Engineer: A tyrosine on one helix of our target, a bacterial DUF721 domain-containing protein, sits between loops from both antibody chains.

The target sequence is: MSSDKNINPLNQLVEQFAASRGLTELYILGEIQYYWEDLLGKAFAKQVQAIRLKDKKLYLTTQSASHRMELEIRKNEIKDLINAKIGKGIVVSEVVIR

The starting Fv, numbered sequentially along each chain, is: VH: QVQLVQSGAEVRKPGASVKVSCKASGDTFTNYAVSWVRQAPGQGLEWMGSIITELGMPAYAQKFQGRVTITADESTSTAYMELSSLRSEDTAIYYCARFVLGRPKKISWGKGTLVTVSS VL: DIQMTQSPSTLSASIGDRVTITCRASEGIDNRLAWYQQKPGKAPKLLIYKASKLQSGAPSRFSGSGSGTDFTLTISSLQPDDFATYYCQQRDLIFITFGGGTKLEIK

Here is the predicted structure of the unmutated complex.
Amino acid sequence: MSSDKNINPLNQLVEQFAASRGLTELYILGEIQYYWEDLLGKAFAKQVQAIRLKDKKLYLTTQSASHRMELEIRKNEIKDLINAKIGKGIVVSEVVIR
Amino acid sequence: QVQLVQSGAEVRKPGASVKVSCKASGDTFTNYAVSWVRQAPGQGLEWMGSIITELGMPAYAQKFQGRVTITADESTSTAYMELSSLRSEDTAIYYCARFVLGRPKKISWGKGTLVTVSS
Amino acid sequence: DIQMTQSPSTLSASIGDRVTITCRASEGIDNRLAWYQQKPGKAPKLLIYKASKLQSGAPSRFSGSGSGTDFTLTISSLQPDDFATYYCQQRDLIFITFGGGTKLEIK
Repeated sequence: MSSDKNINPLNQLVEQFAASRGLTELYILGEIQYYWEDLLGKAFAKQVQAIRLKDKKLYLTTQSASHRMELEIRKNEIKDLINAKIGKGIVVSEVVIR
Repeated sequence: QVQLVQSGAEVRKPGASVKVSCKASGDTFTNYAVSWVRQAPGQGLEWMGSIITELGMPAYAQKFQGRVTITADESTSTAYMELSSLRSEDTAIYYCARFVLGRPKKISWGKGTLVTVSS
Repeated sequence: DIQMTQSPSTLSASIGDRVTITCRASEGIDNRLAWYQQKPGKAPKLLIYKASKLQSGAPSRFSGSGSGTDFTLTISSLQPDDFATYYCQQRDLIFITFGGGTKLEIK
């Protein structure tokens, strides 16, 4: 079966695991991390890390006070970029900054 | 950054089983998996299976399905690989590798465990 | 099942040579390919990830290219430290396939 972009990496393997909430969250987090630089640009992506996805809450961390402030301003933009890129409906409903 | 410490060398007879451990230290979070990769003398790298440690969910290469069992103990940050019904061609160095699912540059390798299967 | 076909299996070259190693996937894998270097008695060492991105600490004479099914590792000017075995690797979530390896030897 030729798969679309939305299901290419999840074909037969994921049919066994697709019902697992935890596996789905780890898979989506992995896709977010994989495209992180593409989504946010090289400089910003180096300073901010996506560390967990749970109950549609994406947890981000940074060691930089200026990037923490920028994250607060950009939370909804980042959420919208991720949901558009992943293409499986709403996968992130809230960005939480740690 | 993550250091992986593998259990020591093993010698076994054909038909026996072996269990190799891989303990991670020095890392605190992110979505991890541990893979087991073996290398027979003079041969290439051969993936045996992986486990998503947080979920305890393994996946196995078809060649090893039925003979390999991969488990993880989150409380000790240790993954295990058990290979049963050993044959002489199972003589190899067994590596563990720990990686972050979405960060392909984030990978650490153990030093390997020599398993020798001989009559 | 994704198959990775790596060539050549053995390559003899001299210091200063430009070396090219290829890897072909049985189906499209985008840029989800890594290149590893392995020296005798040592664990594999990541050189290239995402097909073309150089790992921290890897020498700049290493470069990777390709997307889809055809991938290339290039060493622009071979150095003594580069004599090793090289493997391509694809990964889909936790499923991994290695190429058969290329042993790079001194001519």

Analyst: That is target Tyr34, met by heavy-chain Gly102 and Pro104 and light-chain Asn31, Arg32 and Lys50. Every structure and outcome here is computed rather than measured.

Engineer: What happens with heavy-chain G102Q and P104M plus light-chain N31P?

Analyst: Predicted binding is much weaker. All three original residues hold target Tyr34: in CDR-H3, Gly102 bonds backbone to backbone and Pro104 lies against it, while CDR-L1 Asn31 adds a hydrogen bond. The variant cannot be placed reliably, so damage to this cradle is only an inference.

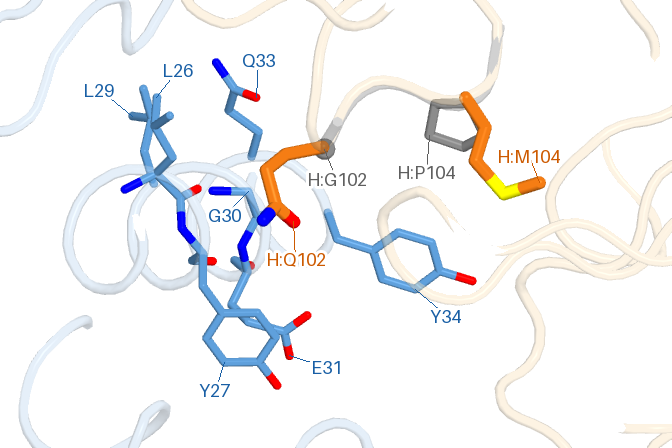
Heavy-chain G102Q and P104M are overlaid on the earlier pose near target Tyr34, with old side chains gray, new ones orange and target residues blue. The close-ups each come from a single predicted structure, whose polar contacts are dashed; the text counts only contacts that most of the models share.

Engineer: And heavy-chain P58K with light-chain N31A?

Analyst: This is expected to be a much weaker binder, with no dependable pose. Alanine cannot reproduce light-chain Asn31's hydrogen bond to target Tyr34. Heavy-chain Pro58 has no consistent target contact, though it may shape CDR-H2.

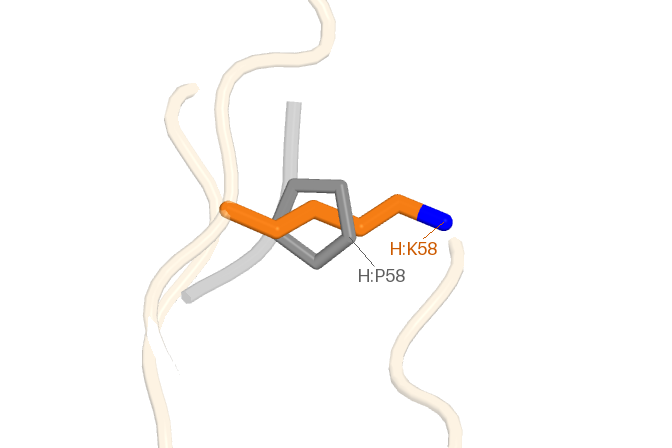
Heavy-chain P58K is overlaid on the earlier pose, with no target residue close enough to draw.

Engineer: What about light-chain R32K and F95D?

Analyst: Predicted binding is weaker, and the placement uncertain. Light-chain Arg32 originally pairs with target Glu31, rests against Tyr34 and hydrogen-bonds to Tyr35. Lysine keeps the charge but lacks the flat guanidinium group that probably suits those partners. F95D puts a charge at a CDR-L3 position with no regular contact, and may also contribute.

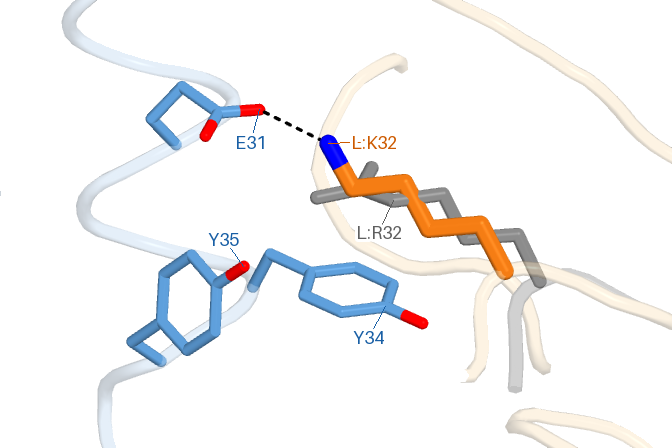
Light-chain R32K is shown with target Glu31, Tyr34 and Tyr35.

Engineer: How do heavy-chain I52L and R103L fare?

Analyst: Predicted binding is stronger, and this becomes the baseline. In CDR-H2, Leu52 settles against target Leu26, which isoleucine only grazes. Heavy-chain Leu103 keeps the packing with target Gln33 but loses arginine's hydrogen bond to Gln49. Elsewhere, heavy-chain Thr30 gains a backbone bond with target Ile51 and contact with Arg52. Better nonpolar fit is plausible, but neither substitution is isolated.

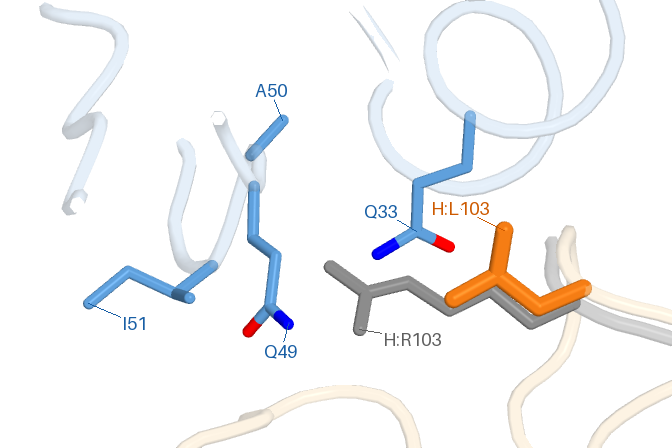
Heavy-chain R103L is shown with target Gln33 and Gln49.

Engineer: What of heavy-chain F29S and N31T with light-chain F95M?

Analyst: A weaker binder is expected. In CDR-H1, serine loses the ring's contacts with target Gln49 and Ile51, while threonine keeps target Leu26 but loses Leu29 and the Gln33 hydrogen bond. Heavy-chain Thr30's backbone bond disappears too, suggesting that its neighbours position it. Light-chain Met95 gives up phenylalanine's contact with target Pro9.

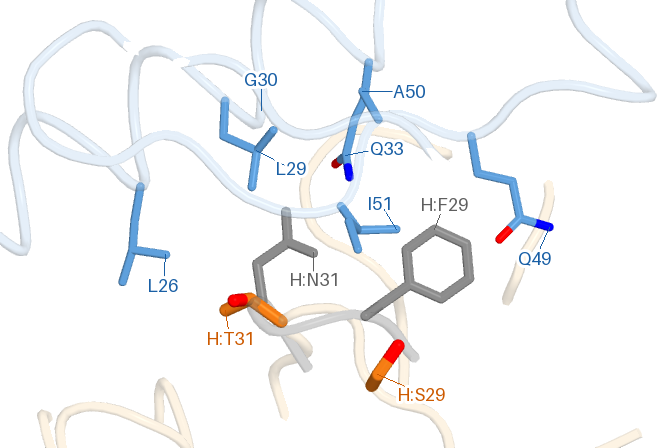
Heavy-chain N31T and F29S are shown with target Leu26, Gln33, Gln49 and Ile51.

Engineer: And heavy-chain L103R with light-chain D92S?

Analyst: Predicted binding is weaker. The restored arginine meets target Gln33 as leucine does, without regaining its Gln49 bond. In CDR-L3, serine loses aspartate's faint touch on target Asn8. These small changes do not explain the result.

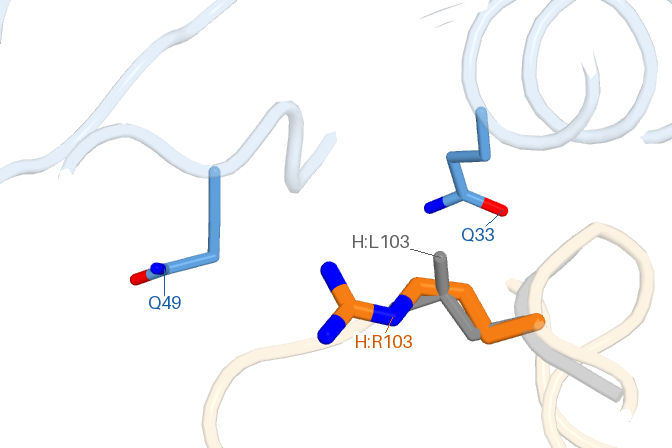
Heavy-chain L103R is shown with target Gln33 and Gln49.

Engineer: What does heavy-chain L103N with light-chain R32W do?

Analyst: It makes predicted binding much weaker. Tryptophan loses the salt bridge to target Glu31 and the packing against Tyr34, merely brushing Tyr27. The antibody shifts, heavy-chain Asn103 meets target Gly30 and Tyr34 instead of Gln33, and the Ile51 backbone bond breaks. The lost charge pair is one likely cost.

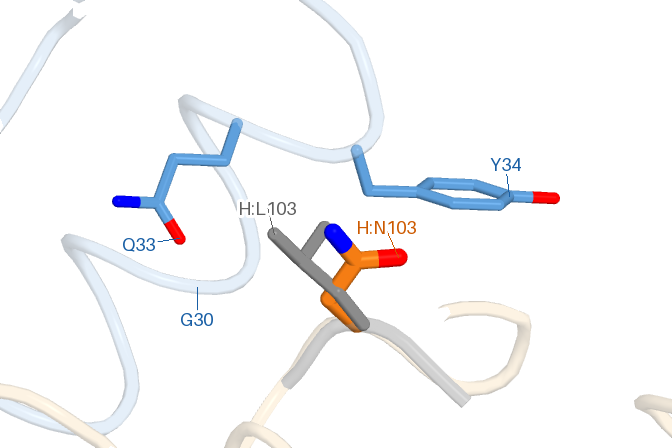
Heavy-chain L103N is shown near target Gly30, Gln33 and Tyr34, with the old binder overlaid on the new pose.

Engineer: How about heavy-chain N31M and L103W with light-chain E27K?

Analyst: This is expected to be a weaker binder. Methionine retains target Leu26 but loses Leu29 and has no amide for Gln33, although tryptophan still lies against that glutamine. Light-chain position 27 only skims the target's N-terminal stretch either way. The pose moves, again losing the backbone bond to target Ile51.

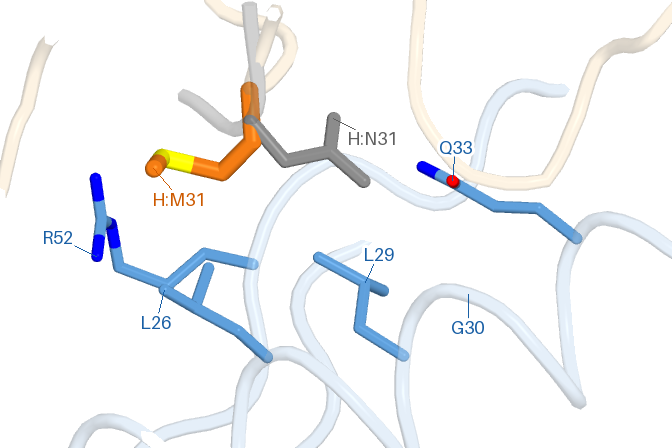
Heavy-chain N31M is shown with target Leu26, Leu29 and Gln33.

Engineer: And the trial with heavy-chain N31L and light-chain D92F?

Analyst: Predicted binding is much weaker, with no trustworthy pose. Leucine is about asparagine's size but cannot make its hydrogen bond to target Gln33, so polarity may matter here. Phenylalanine's bulk, where aspartate only grazes target Asn8, could also be responsible.

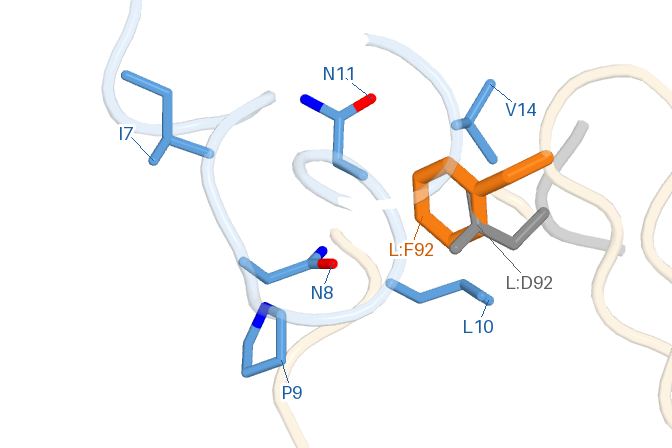
Light-chain D92F is shown with target Asn8, Pro9 and Leu10.

Engineer: What comes of heavy-chain M57L and L103A?

Analyst: A much weaker binder is expected. In CDR-H2, Leu57 preserves methionine's contact with target Leu23. Heavy-chain Ala103, however, no longer reaches target Gln33, and heavy-chain Leu101 leaves target Leu26. Alanine may be too small to support CDR-H3 against the helix, though M57L could share the blame.

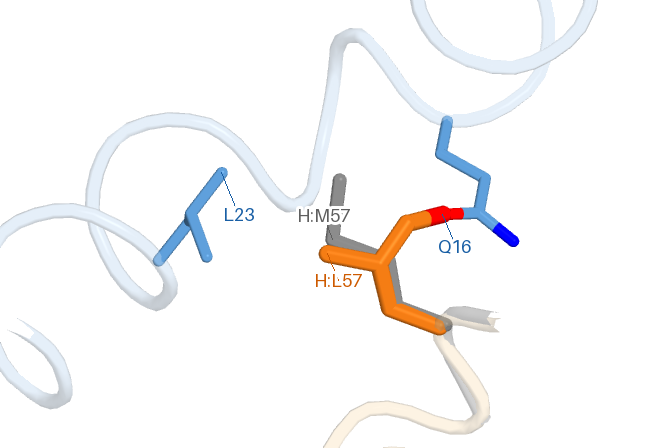
Heavy-chain M57L is shown near target Gln16 and Leu23, with the old binder overlaid on the new pose.

Engineer: What about light-chain N31A and D92N?

Analyst: Predicted binding is much weaker. Alanine loses the hydrogen bond to target Tyr34 and hardly reaches it. In the shifted pose, light-chain Asn92 gains contacts with target Leu10, Asn11 and Val14, which apparently do not compensate.

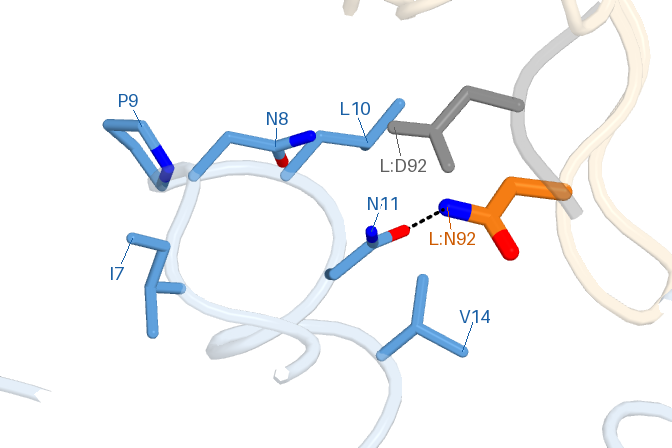
Light-chain D92N is shown with target Leu10, Asn11 and Val14.

Engineer: And light-chain D92H with L93P?

Analyst: Binding is predicted to be weaker. Both original residues make only glancing contact. Histidine now bonds to target Tyr27's backbone, and proline meets target Gly30 and Tyr34. These contacts belong to a different pose, so they probably replace the baseline's fit rather than add to it.

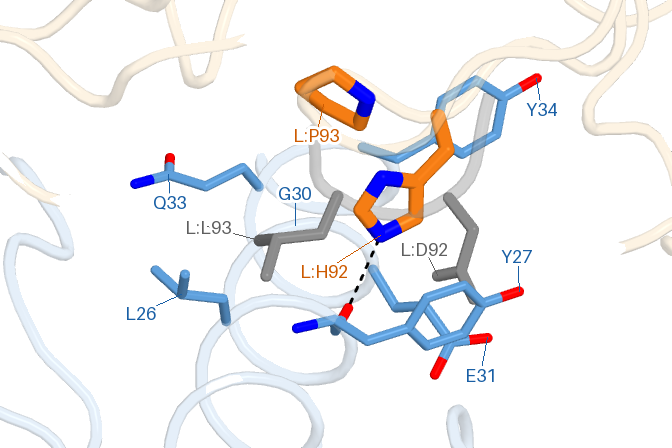
Light-chain D92H and L93P are shown near target Tyr27, Gly30 and Tyr34, with the old binder overlaid on the new pose.

Engineer: What happens with heavy-chain F29Y and M57T plus light-chain D92S?

Analyst: This is expected to be a stronger binder, and all three join the baseline. Tyrosine keeps a ring against target Gln49 and Ile51, threonine adds target Arg21 to the Leu23 contact, and serine meets target Leu10. As the pose shifts, light-chain Ile2 and Leu93 reach target Leu10 and Val14 respectively, while some packing on target Leu26 is lost. Covering that nonpolar helix surface may help. D92S also appears in a losing trial, so it cannot simply take the credit.

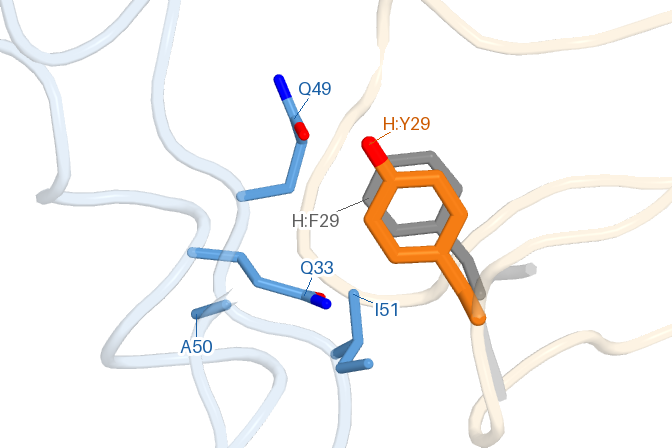
Heavy-chain F29Y is shown with target Gln49 and Ile51.

Engineer: How do heavy-chain T28I and T30D fare?

Analyst: Predicted binding is stronger, and both enter the baseline. Isoleucine rests against target Ile51, which threonine scarcely reaches. Aspartate gives up one hydrogen bond to Ile51 but keeps the backbone pairing and adds a salt bridge to target Arg52. Heavy-chain Asn31 and Leu52 also regain target Leu26. Together the substitutions appear to match this strand's adjacent nonpolar and positive side chains.

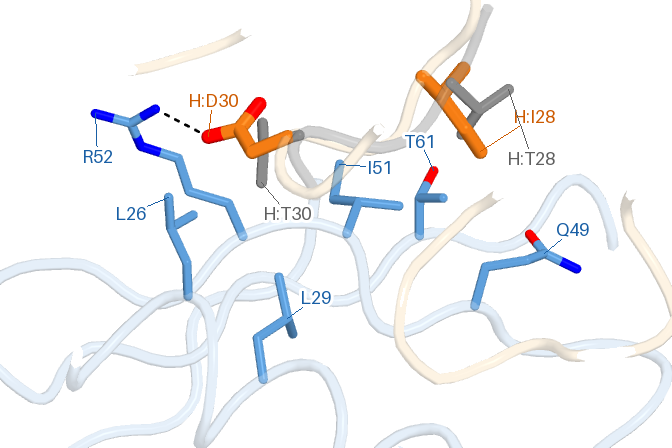
Heavy-chain T30D and T28I are shown with target Ile51 and Arg52.

Engineer: And heavy-chain G102W with light-chain L93I and F95I?

Analyst: Predicted binding is much weaker, and no reliable pose emerges. Heavy-chain Gly102's backbone bonds to target Gln33 and Tyr34, probably leaving little room for tryptophan. Light-chain Leu93 and Phe95 both contact target Phe17, a fit that beta-branched isoleucines might disturb.

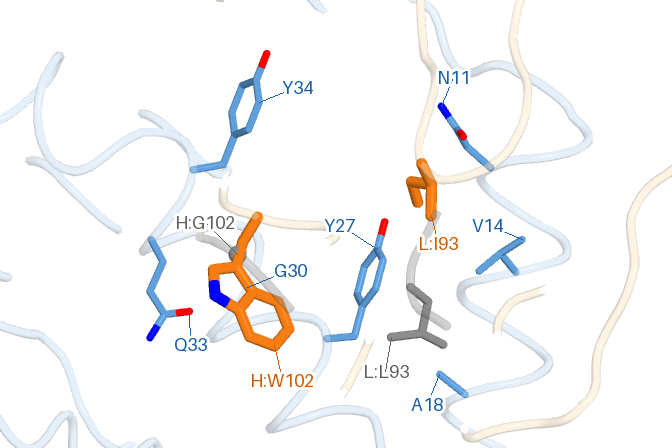
Heavy-chain G102W and light-chain L93I are shown with target Val14, Tyr27, Gln33 and Tyr34.

Engineer: Which design is best overall?

Analyst: The one carrying heavy-chain T28I, F29Y, T30D, I52L, M57T and R103L with light-chain D92S. Its predicted binding is much stronger than the starting design's, and its interface is modelled with confidence.

Its sequence is: VH: QVQLVQSGAEVRKPGASVKVSCKASGDIYDNYAVSWVRQAPGQGLEWMGSILTELGTPAYAQKFQGRVTITADESTSTAYMELSSLRSEDTAIYYCARFVLGLPKKISWGKGTLVTVSS VL: DIQMTQSPSTLSASIGDRVTITCRASEGIDNRLAWYQQKPGKAPKLLIYKASKLQSGAPSRFSGSGSGTDFTLTISSLQPDDFATYYCQQRSLIFITFGGGTKLEIK

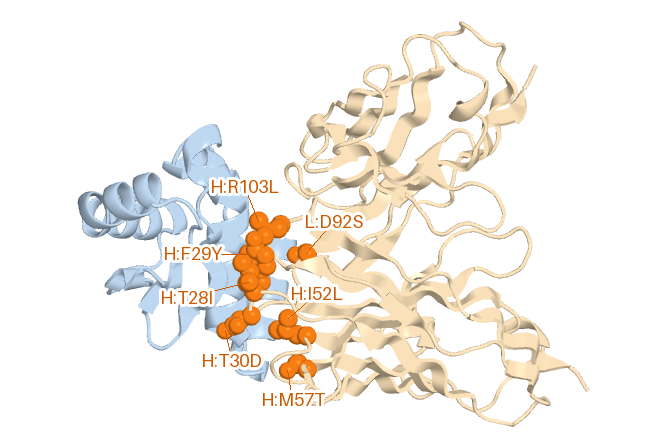
The final complex shows the target in pale blue and the binder in pale orange, with side chains that differ from the start as orange spheres.

Engineer: So what does this target want?

Analyst: The predictions favor enclosing target Tyr34 with heavy-chain Gly102 and Pro104 and light-chain Asn31, Lys50 and Arg32, the last also pairing with target Glu31. Along the target's Gln49 to Arg52 strand, they favor a heavy-chain aliphatic residue at 28, an aromatic at 29 and an acid at 30, with heavy-chain Asn31's amide reaching target Gln33. Against the helices, they favor heavy-chain leucines at 52 and 103 and threonine at 57, plus light-chain serine at 92 beside nonpolar Leu93 and Phe95.

They disfavor bulk at heavy-chain 102, very small residues at heavy-chain 29 or 103, and replacing light-chain Arg32 or either chain's Asn31. Every trial combines substitutions, so each single-position preference remains an inference.